Scientist: The target is methylmalonyl-CoA epimerase from a Chloroflexota bacterium: MKVKKLHHIAVAVKDIELVLEDYVKVLGLPRAPVQEVASQAVKGCLIPVGDGEIELIQPTDPQGGVAKFLERRGEALHHVCFQVEDVNQTLKELEGKGVQLIDKQARPGLAGMVGFLHPRSTQGTLVELCQPAPGKGH

The starting minibinder, our first template, is: SAVDQLLEMVRDLRELTRELMEEARDEGIDEIVEDLEEVEERLEDIEERAKRIGDDDAELQKLEREYERAYGDFMYLLLKFLELNR

Co-folded model of the target and the binder:
Amino acid sequence: MKVKKLHHIAVAVKDIELVLEDYVKVLGLPRAPVQEVASQAVKGCLIPVGDGEIELIQPTDPQGGVAKFLERRGEALHHVCFQVEDVNQTLKELEGKGVQLIDKQARPGLAGMVGFLHPRSTQGTLVELCQPAPGKGH
Amino acid sequence: SAVDQLLEMVRDLRELTRELMEEARDEGIDEIVEDLEEVEERLEDIEERAKRIGDDDAELQKLEREYERAYGDFMYLLLKFLELNR
């Protein structure tokens, strides 16, 4: 099966600790660790919600793309991510069917190996595919 | 190799960047064209440096960070283009 499940919905936020605290206290969600992803100039947190996760991302570089997104859009949904068995194989199959891609090959991300489809292929929604690292997605 | 993978990713992103510049010009959304030209210039520089890198691991890591920054800037500009072109 190409798509195994909805892995996460990502939200760009100005203050990840504040938003995480709200999710814990208001919605009763479990607290999860905040991790820095220096290569992508963000702090991120994957909060378990049933079989999926909410990803919070906060920019760490005020000149970076996520910071500019926040300046223009405010705090908002950024992308949705679907889990697949093998991101590289799935990207190759989609390209062979004429689907436009941002990433033609998988790259490292907070949710394991990841790759984005071009939003023109999904009516403007930014869609990510992921393959969690072994042992993380038990 | 890691250098070959970086080169492939940079070339792919350069193609995407140039395509978006063409689309932005065609749609009259000039607001982002200069920013995309800057991203393309940075990617061109990364590609040329990667071709000459040899076994310099520190320089490779620097180029990888520069690629990631350009990727983020491209992603922002793509999303901005889609919003402006609605």

Where does it sit?

Colleague: Its third helix covers the target's Phe69, Ile102, Phe116 and Leu126, flanked by charged target residues such as Arg72 and Arg107. Its first helix lies along target residues 102–105 and reaches Arg120. All structures and outcomes here are predictions, untested by experiment.

Scientist: Would Asp12Glu/Leu16Ser/Glu23Ala/Leu82Met hurt the binder's grip?

Colleague: Yes, predicted binding weakens sharply. The mutant has no reliable placement. Removing Leu16's packing on target Ile102 and Glu23's salt bridge to target Arg120 could both matter.

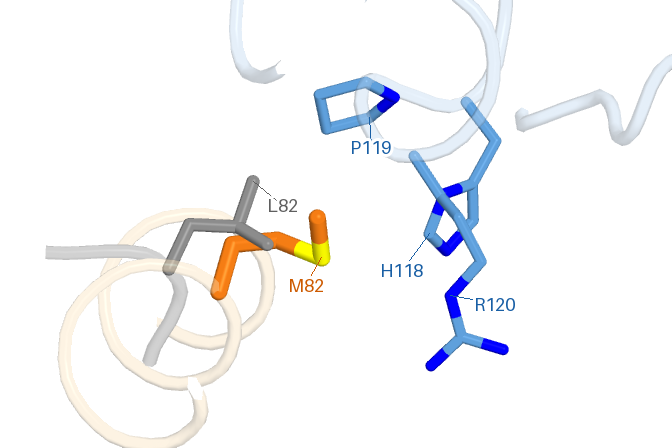
Leu82Met beside target His118, Pro119 and Arg120, with the old side chain gray, the new orange and target residues blue. Throughout, dashed lines are the polar contacts of just the one model drawn; the discussion ignores those that don't recur across predictions.

Scientist: Is Lys80His/Leu82Phe likely to strengthen binding?

Colleague: Yes, likely, and it becomes the template. Lys80 put a positive charge beside target Arg72; histidine hydrogen-bonds to it instead. Leu82 touched only target Pro119, while the broader phenylalanine also reaches His118, Arg120 and Gly124. Either mutation could explain the gain.

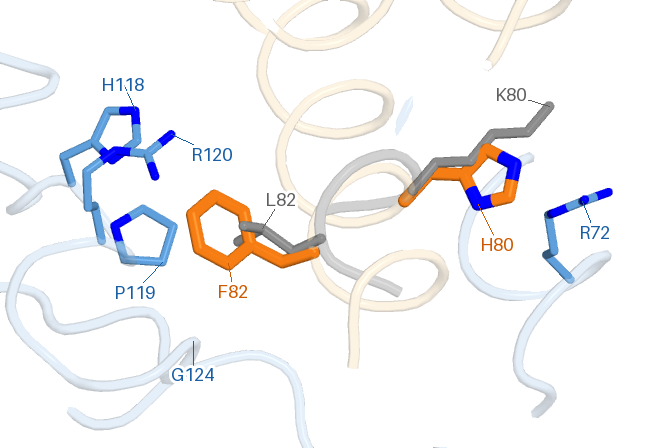
Lys80His/Leu82Phe with target Arg72, His118, Pro119, Arg120 and Gly124.

Scientist: Does Glu68Tyr/Arg69Thr reduce affinity?

Colleague: Yes, considerably, in the prediction. Both replacements are neutral, so position 68 loses its salt bridge to target Arg107, and 69 its bridge to target Asp61. That probably costs the binder its hold on this charged edge.

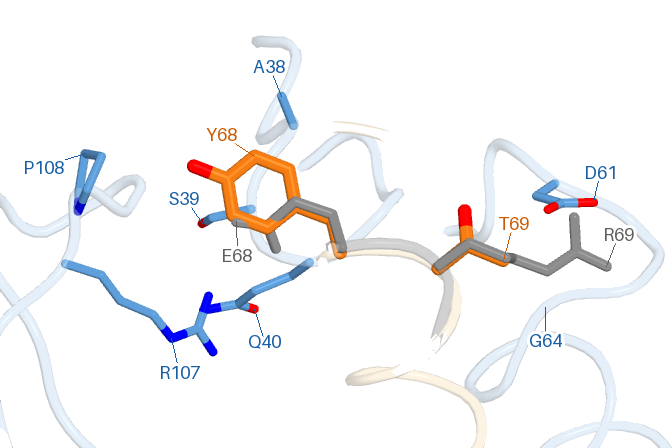
Glu68Tyr/Arg69Thr near target Ser39, Asp61 and Arg107.

Scientist: I'm thinking about Asp12Asn/Glu68Asp. Worth it?

Colleague: Probably, yes. A gain is predicted, and both mutations join the template. Asn12 still rests against target Lys104, and its amide adds a hydrogen bond to the Ile102 backbone. The shorter Asp68 keeps the bridge to target Arg107. The new bond may explain the gain, though neither mutation appears alone.

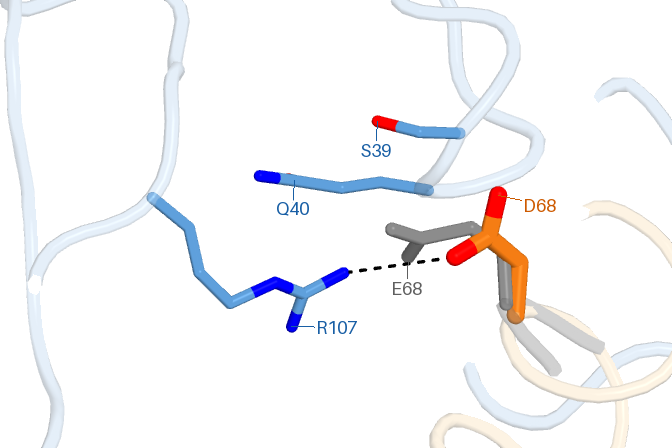
Glu68Asp with target Ser39, Gln40 and Arg107.

Scientist: Asp73Glu/Phe82Tyr: keep or toss, binding-wise?

Colleague: Either. Predicted binding is about the same, so the template stays. Glu73 preserves the salt bridge to target Lys68. Tyr82 keeps most of the ring's packing and hydrogen-bonds to the target's Arg120 backbone, without evident benefit.

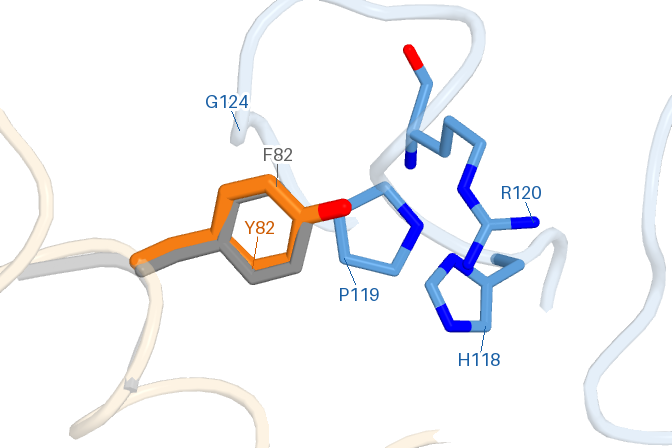
Phe82Tyr with target His118, Pro119, Arg120 and Gly124.

Scientist: Does Glu8Asp/Glu23Met/Tyr71His/Leu79Tyr undermine what the template does well?

Colleague: Yes, severely, by the prediction. His71 keeps tyrosine's contacts, but Asp8 hardly reaches target Gln105, and Met23 cannot salt-bridge to target Arg120. Tyr79 trades packing on target His78 and Leu126 for a hydrogen bond to Arg73, perhaps fitting leucine's space poorly.

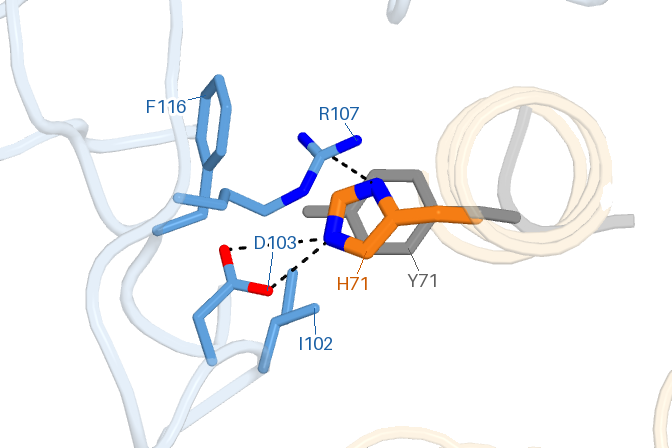
Tyr71His with target Ile102, Asp103, Arg107 and Phe116.

Scientist: Would Tyr76Arg/Glu83Ser loosen the grip?

Colleague: Yes, modelled binding is much weaker. Arg76 loses tyrosine's contacts with target Phe69 and Arg72, and brings positive charge to an already positive helix. Ser83 gives up the salt bridge to target Arg73.

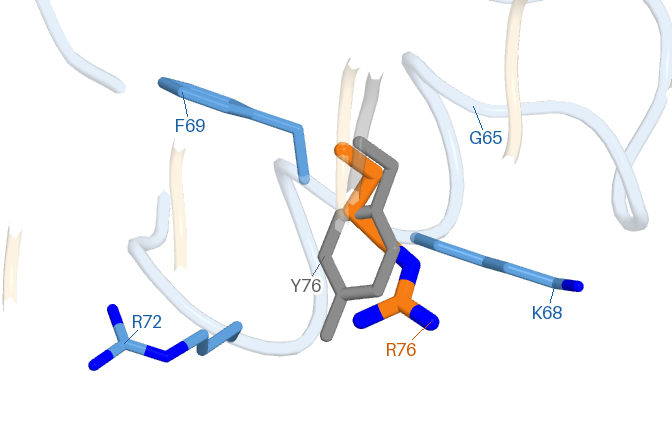
Tyr76Arg with target Gly65, Lys68, Phe69 and Arg72.

Scientist: Is Glu19Tyr/Tyr71Gln/Tyr76Gln/His80Lys likely to tighten binding?

Colleague: No, it probably weakens it greatly. In the template, these positions hydrogen-bond to target Gln100, Asp103 and Arg72. The mutant's position is too uncertain to say which bonds survive.

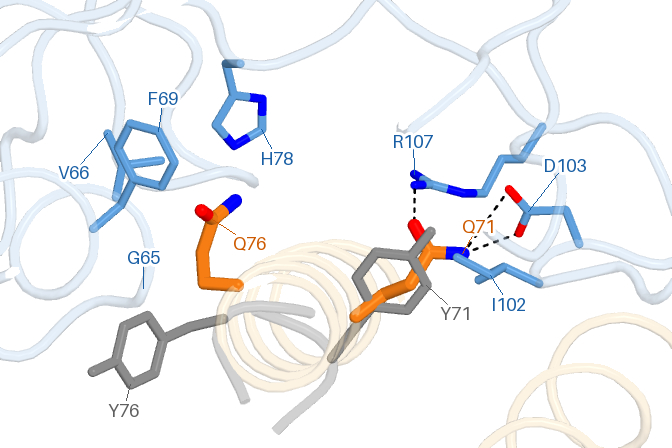
Tyr71Gln/Tyr76Gln near target Gly65, Phe69, Ile102, Asp103 and Arg107.

Scientist: Does Arg69His/His80Arg lower affinity?

Colleague: No, predicted affinity barely moves, and the template stays. His69 replaces the salt bridge to target Asp61 with a hydrogen bond, while Arg80 puts like charge near target Arg72. Both look unfavorable, so the contacts don't explain the tolerance.

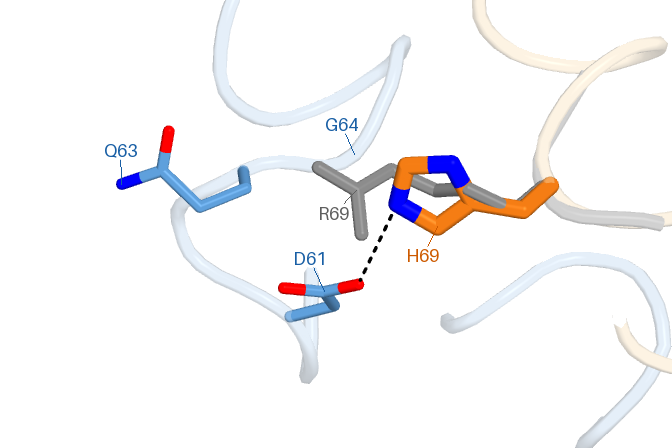
Arg69His with target Asp61, Gln63 and Gly64.

Scientist: Is Arg69Lys/Gly72Phe/Leu78Tyr/Glu83Ala worth making?

Colleague: Probably not; binding is predicted to fall steeply, with no dependable docking. Binder Gly72 grazes target Gly65, and Leu78 nestles against target Ile102, His118 and Pro119, so rings might crowd either spot. Ala83 also removes the acid facing target Arg73.

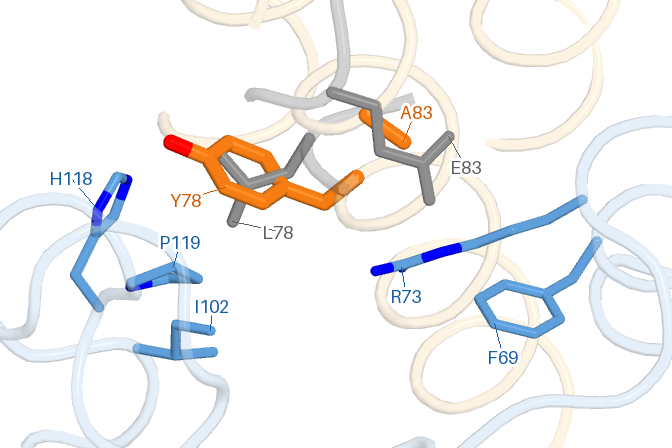
Leu78Tyr/Glu83Ala near target Phe69, Arg73, Ile102, His118 and Pro119.

Scientist: Tyr71Val/Tyr76Val: keep or toss?

Colleague: Toss; predicted binding is far worse. Val71 loses target Ile102 and Asp103, and Val76 loses target Lys68 and Arg72. Valine is short and its side chain cannot hydrogen-bond, which probably suits these partly polar spots badly.

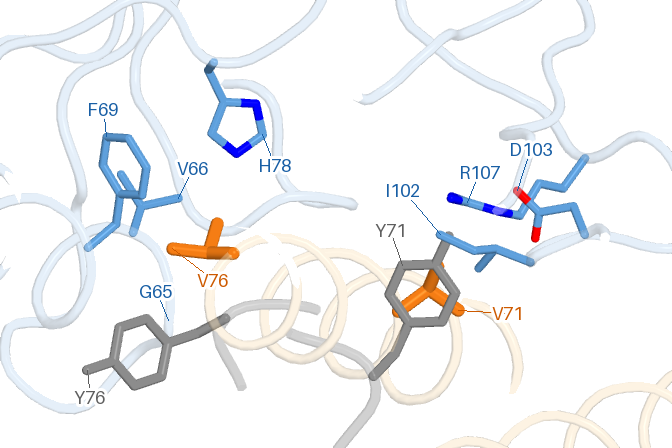
Tyr71Val/Tyr76Val near target Gly65, Phe69, Ile102, Asp103 and Arg107.

Scientist: Does Asn12Asp/Glu23Asp/Leu78Tyr/Leu79Tyr undercut the template?

Colleague: Yes, heavily, in the model, and no trustworthy arrangement emerges. Asp12 lacks the amide that bonded to the target's Ile102 backbone, and Asp23 shortens the reach toward target Arg120. Two tyrosines may also overfill the leucines' hydrophobic patch.

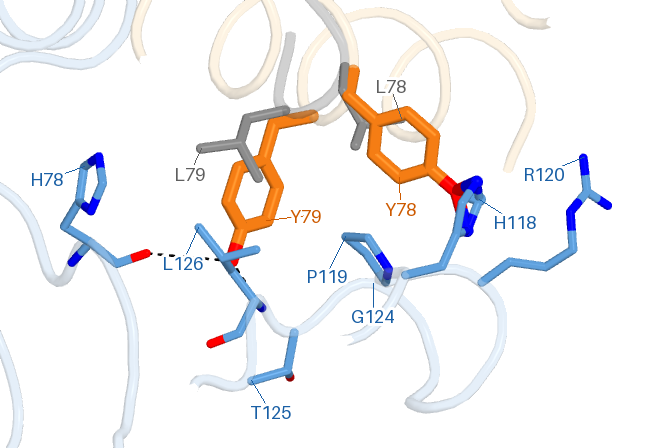
Leu78Tyr/Leu79Tyr near target His78, His118, Pro119 and Leu126.

Scientist: Would Glu8Asp/Met75Tyr/Leu79Gln/Phe82Tyr weaken the hold?

Colleague: Yes, a large loss is expected, and the placement is unresolved. Tyr82 was tolerated earlier, so suspicion falls elsewhere. Flexible Met75 fits against target Ile102, Phe116 and Leu126, where a rigid ring may not, and Gln79 puts a polar group where leucine met target Phe69.

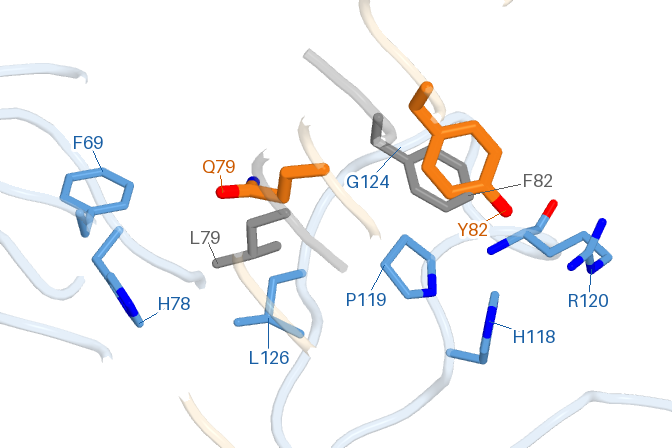
Leu79Gln/Phe82Tyr near target Phe69, His118, Pro119 and Leu126.

Scientist: Is Phe82Tyr/Glu83Gln likely to improve binding?

Colleague: No, it's probably neutral, so the template stays. Tyr82 retains its packing and hydrogen-bonds to target Arg120. Gln83 exchanges the salt bridge for hydrogen bonds to target Arg73 and the Gly124 backbone, suggesting that charge is optional here.

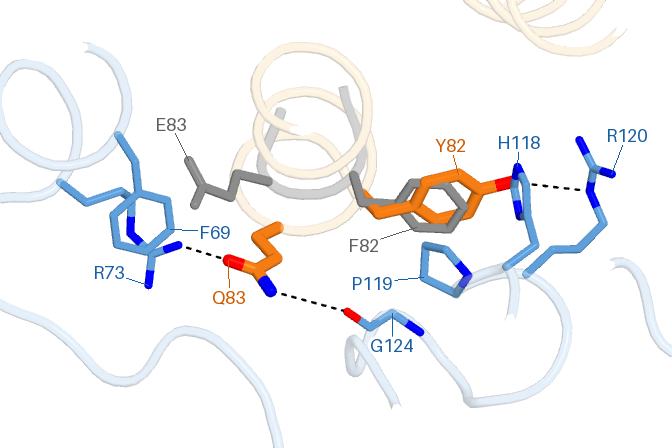
Phe82Tyr/Glu83Gln with target Arg73, Pro119, Arg120 and Gly124.

Scientist: Does Tyr71Arg/Asp73Leu/Tyr76Asn/Leu84Glu reduce affinity?

Colleague: No, it raises predicted affinity and becomes the template. Arg71 salt-bridges to target Asp103, despite the like charge of nearby Arg107. Leu73 swaps a salt bridge for packing on target Gly64 and Lys68. Asn76 keeps most of tyrosine's contacts, including the hydrogen bond to target Arg72, and adds one to the Phe69 backbone. Position 84 makes no lasting contact before or after. No single mutation can take the credit.

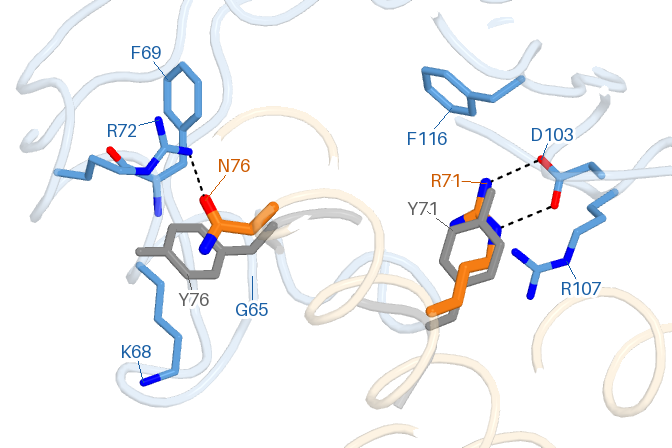
Tyr71Arg/Tyr76Asn with target Lys68, Phe69, Arg72, Asp103 and Arg107.

Scientist: I'm considering Arg71Met/Glu83His. Worth it?

Colleague: Probably not; predicted binding drops a long way. Met71 touches target Ile102 but forfeits the Asp103 salt bridge. His83 still leans on target Arg73 but loses the bridges to it and Arg72. Added packing apparently cannot replace those polar links.

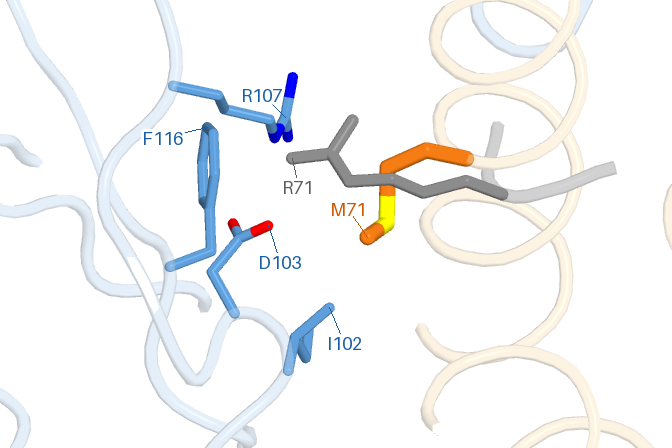
Arg71Met with target Ile102, Asp103, Arg107 and Phe116.

Scientist: Which design comes out best?

Colleague: The one carrying Asp12Asn/Glu68Asp/Tyr71Arg/Asp73Leu/Tyr76Asn/Lys80His/Leu82Phe/Leu84Glu. It is predicted to bind far better than the start, with a confidently modelled interface.

Its sequence is: SAVDQLLEMVRNLRELTRELMEEARDEGIDEIVEDLEEVEERLEDIEERAKRIGDDDAELQKLEREYDRARGLFMNLLLHFFEENR

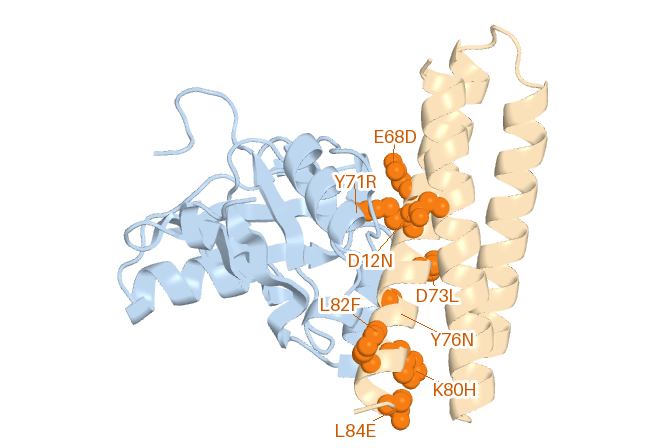
The final complex, with the target pale blue, the binder pale orange and side chains changed from the start as orange spheres.

Scientist: So what does this target want?

Colleague: The predictions favor a hydrophobic center of binder Met75, Leu78 and Leu79, extended by phenylalanine or tyrosine at 82 against the target's 118–124 stretch.

Around it, they favor matched polar partners: Asp68 for target Arg107, Arg71 for Asp103, Asn76 for Arg72 and the Phe69 backbone, and glutamate or glutamine at 83 for Arg73. Arginine or histidine at 69 suits target Asp61, while 73 and 80 are more forgiving. On the first helix, Asn12 bonds to the target backbone, and Glu8, Glu19 and Glu23 meet target Gln105, Gln100 and Arg120.

They disfavor tyrosine in the center, a polar residue at 79, and losing the hydrogen bonds or salt bridges at 23, 68, 71, 76 and 83. Every mutant combines mutations, so these preferences for individual positions remain inferences.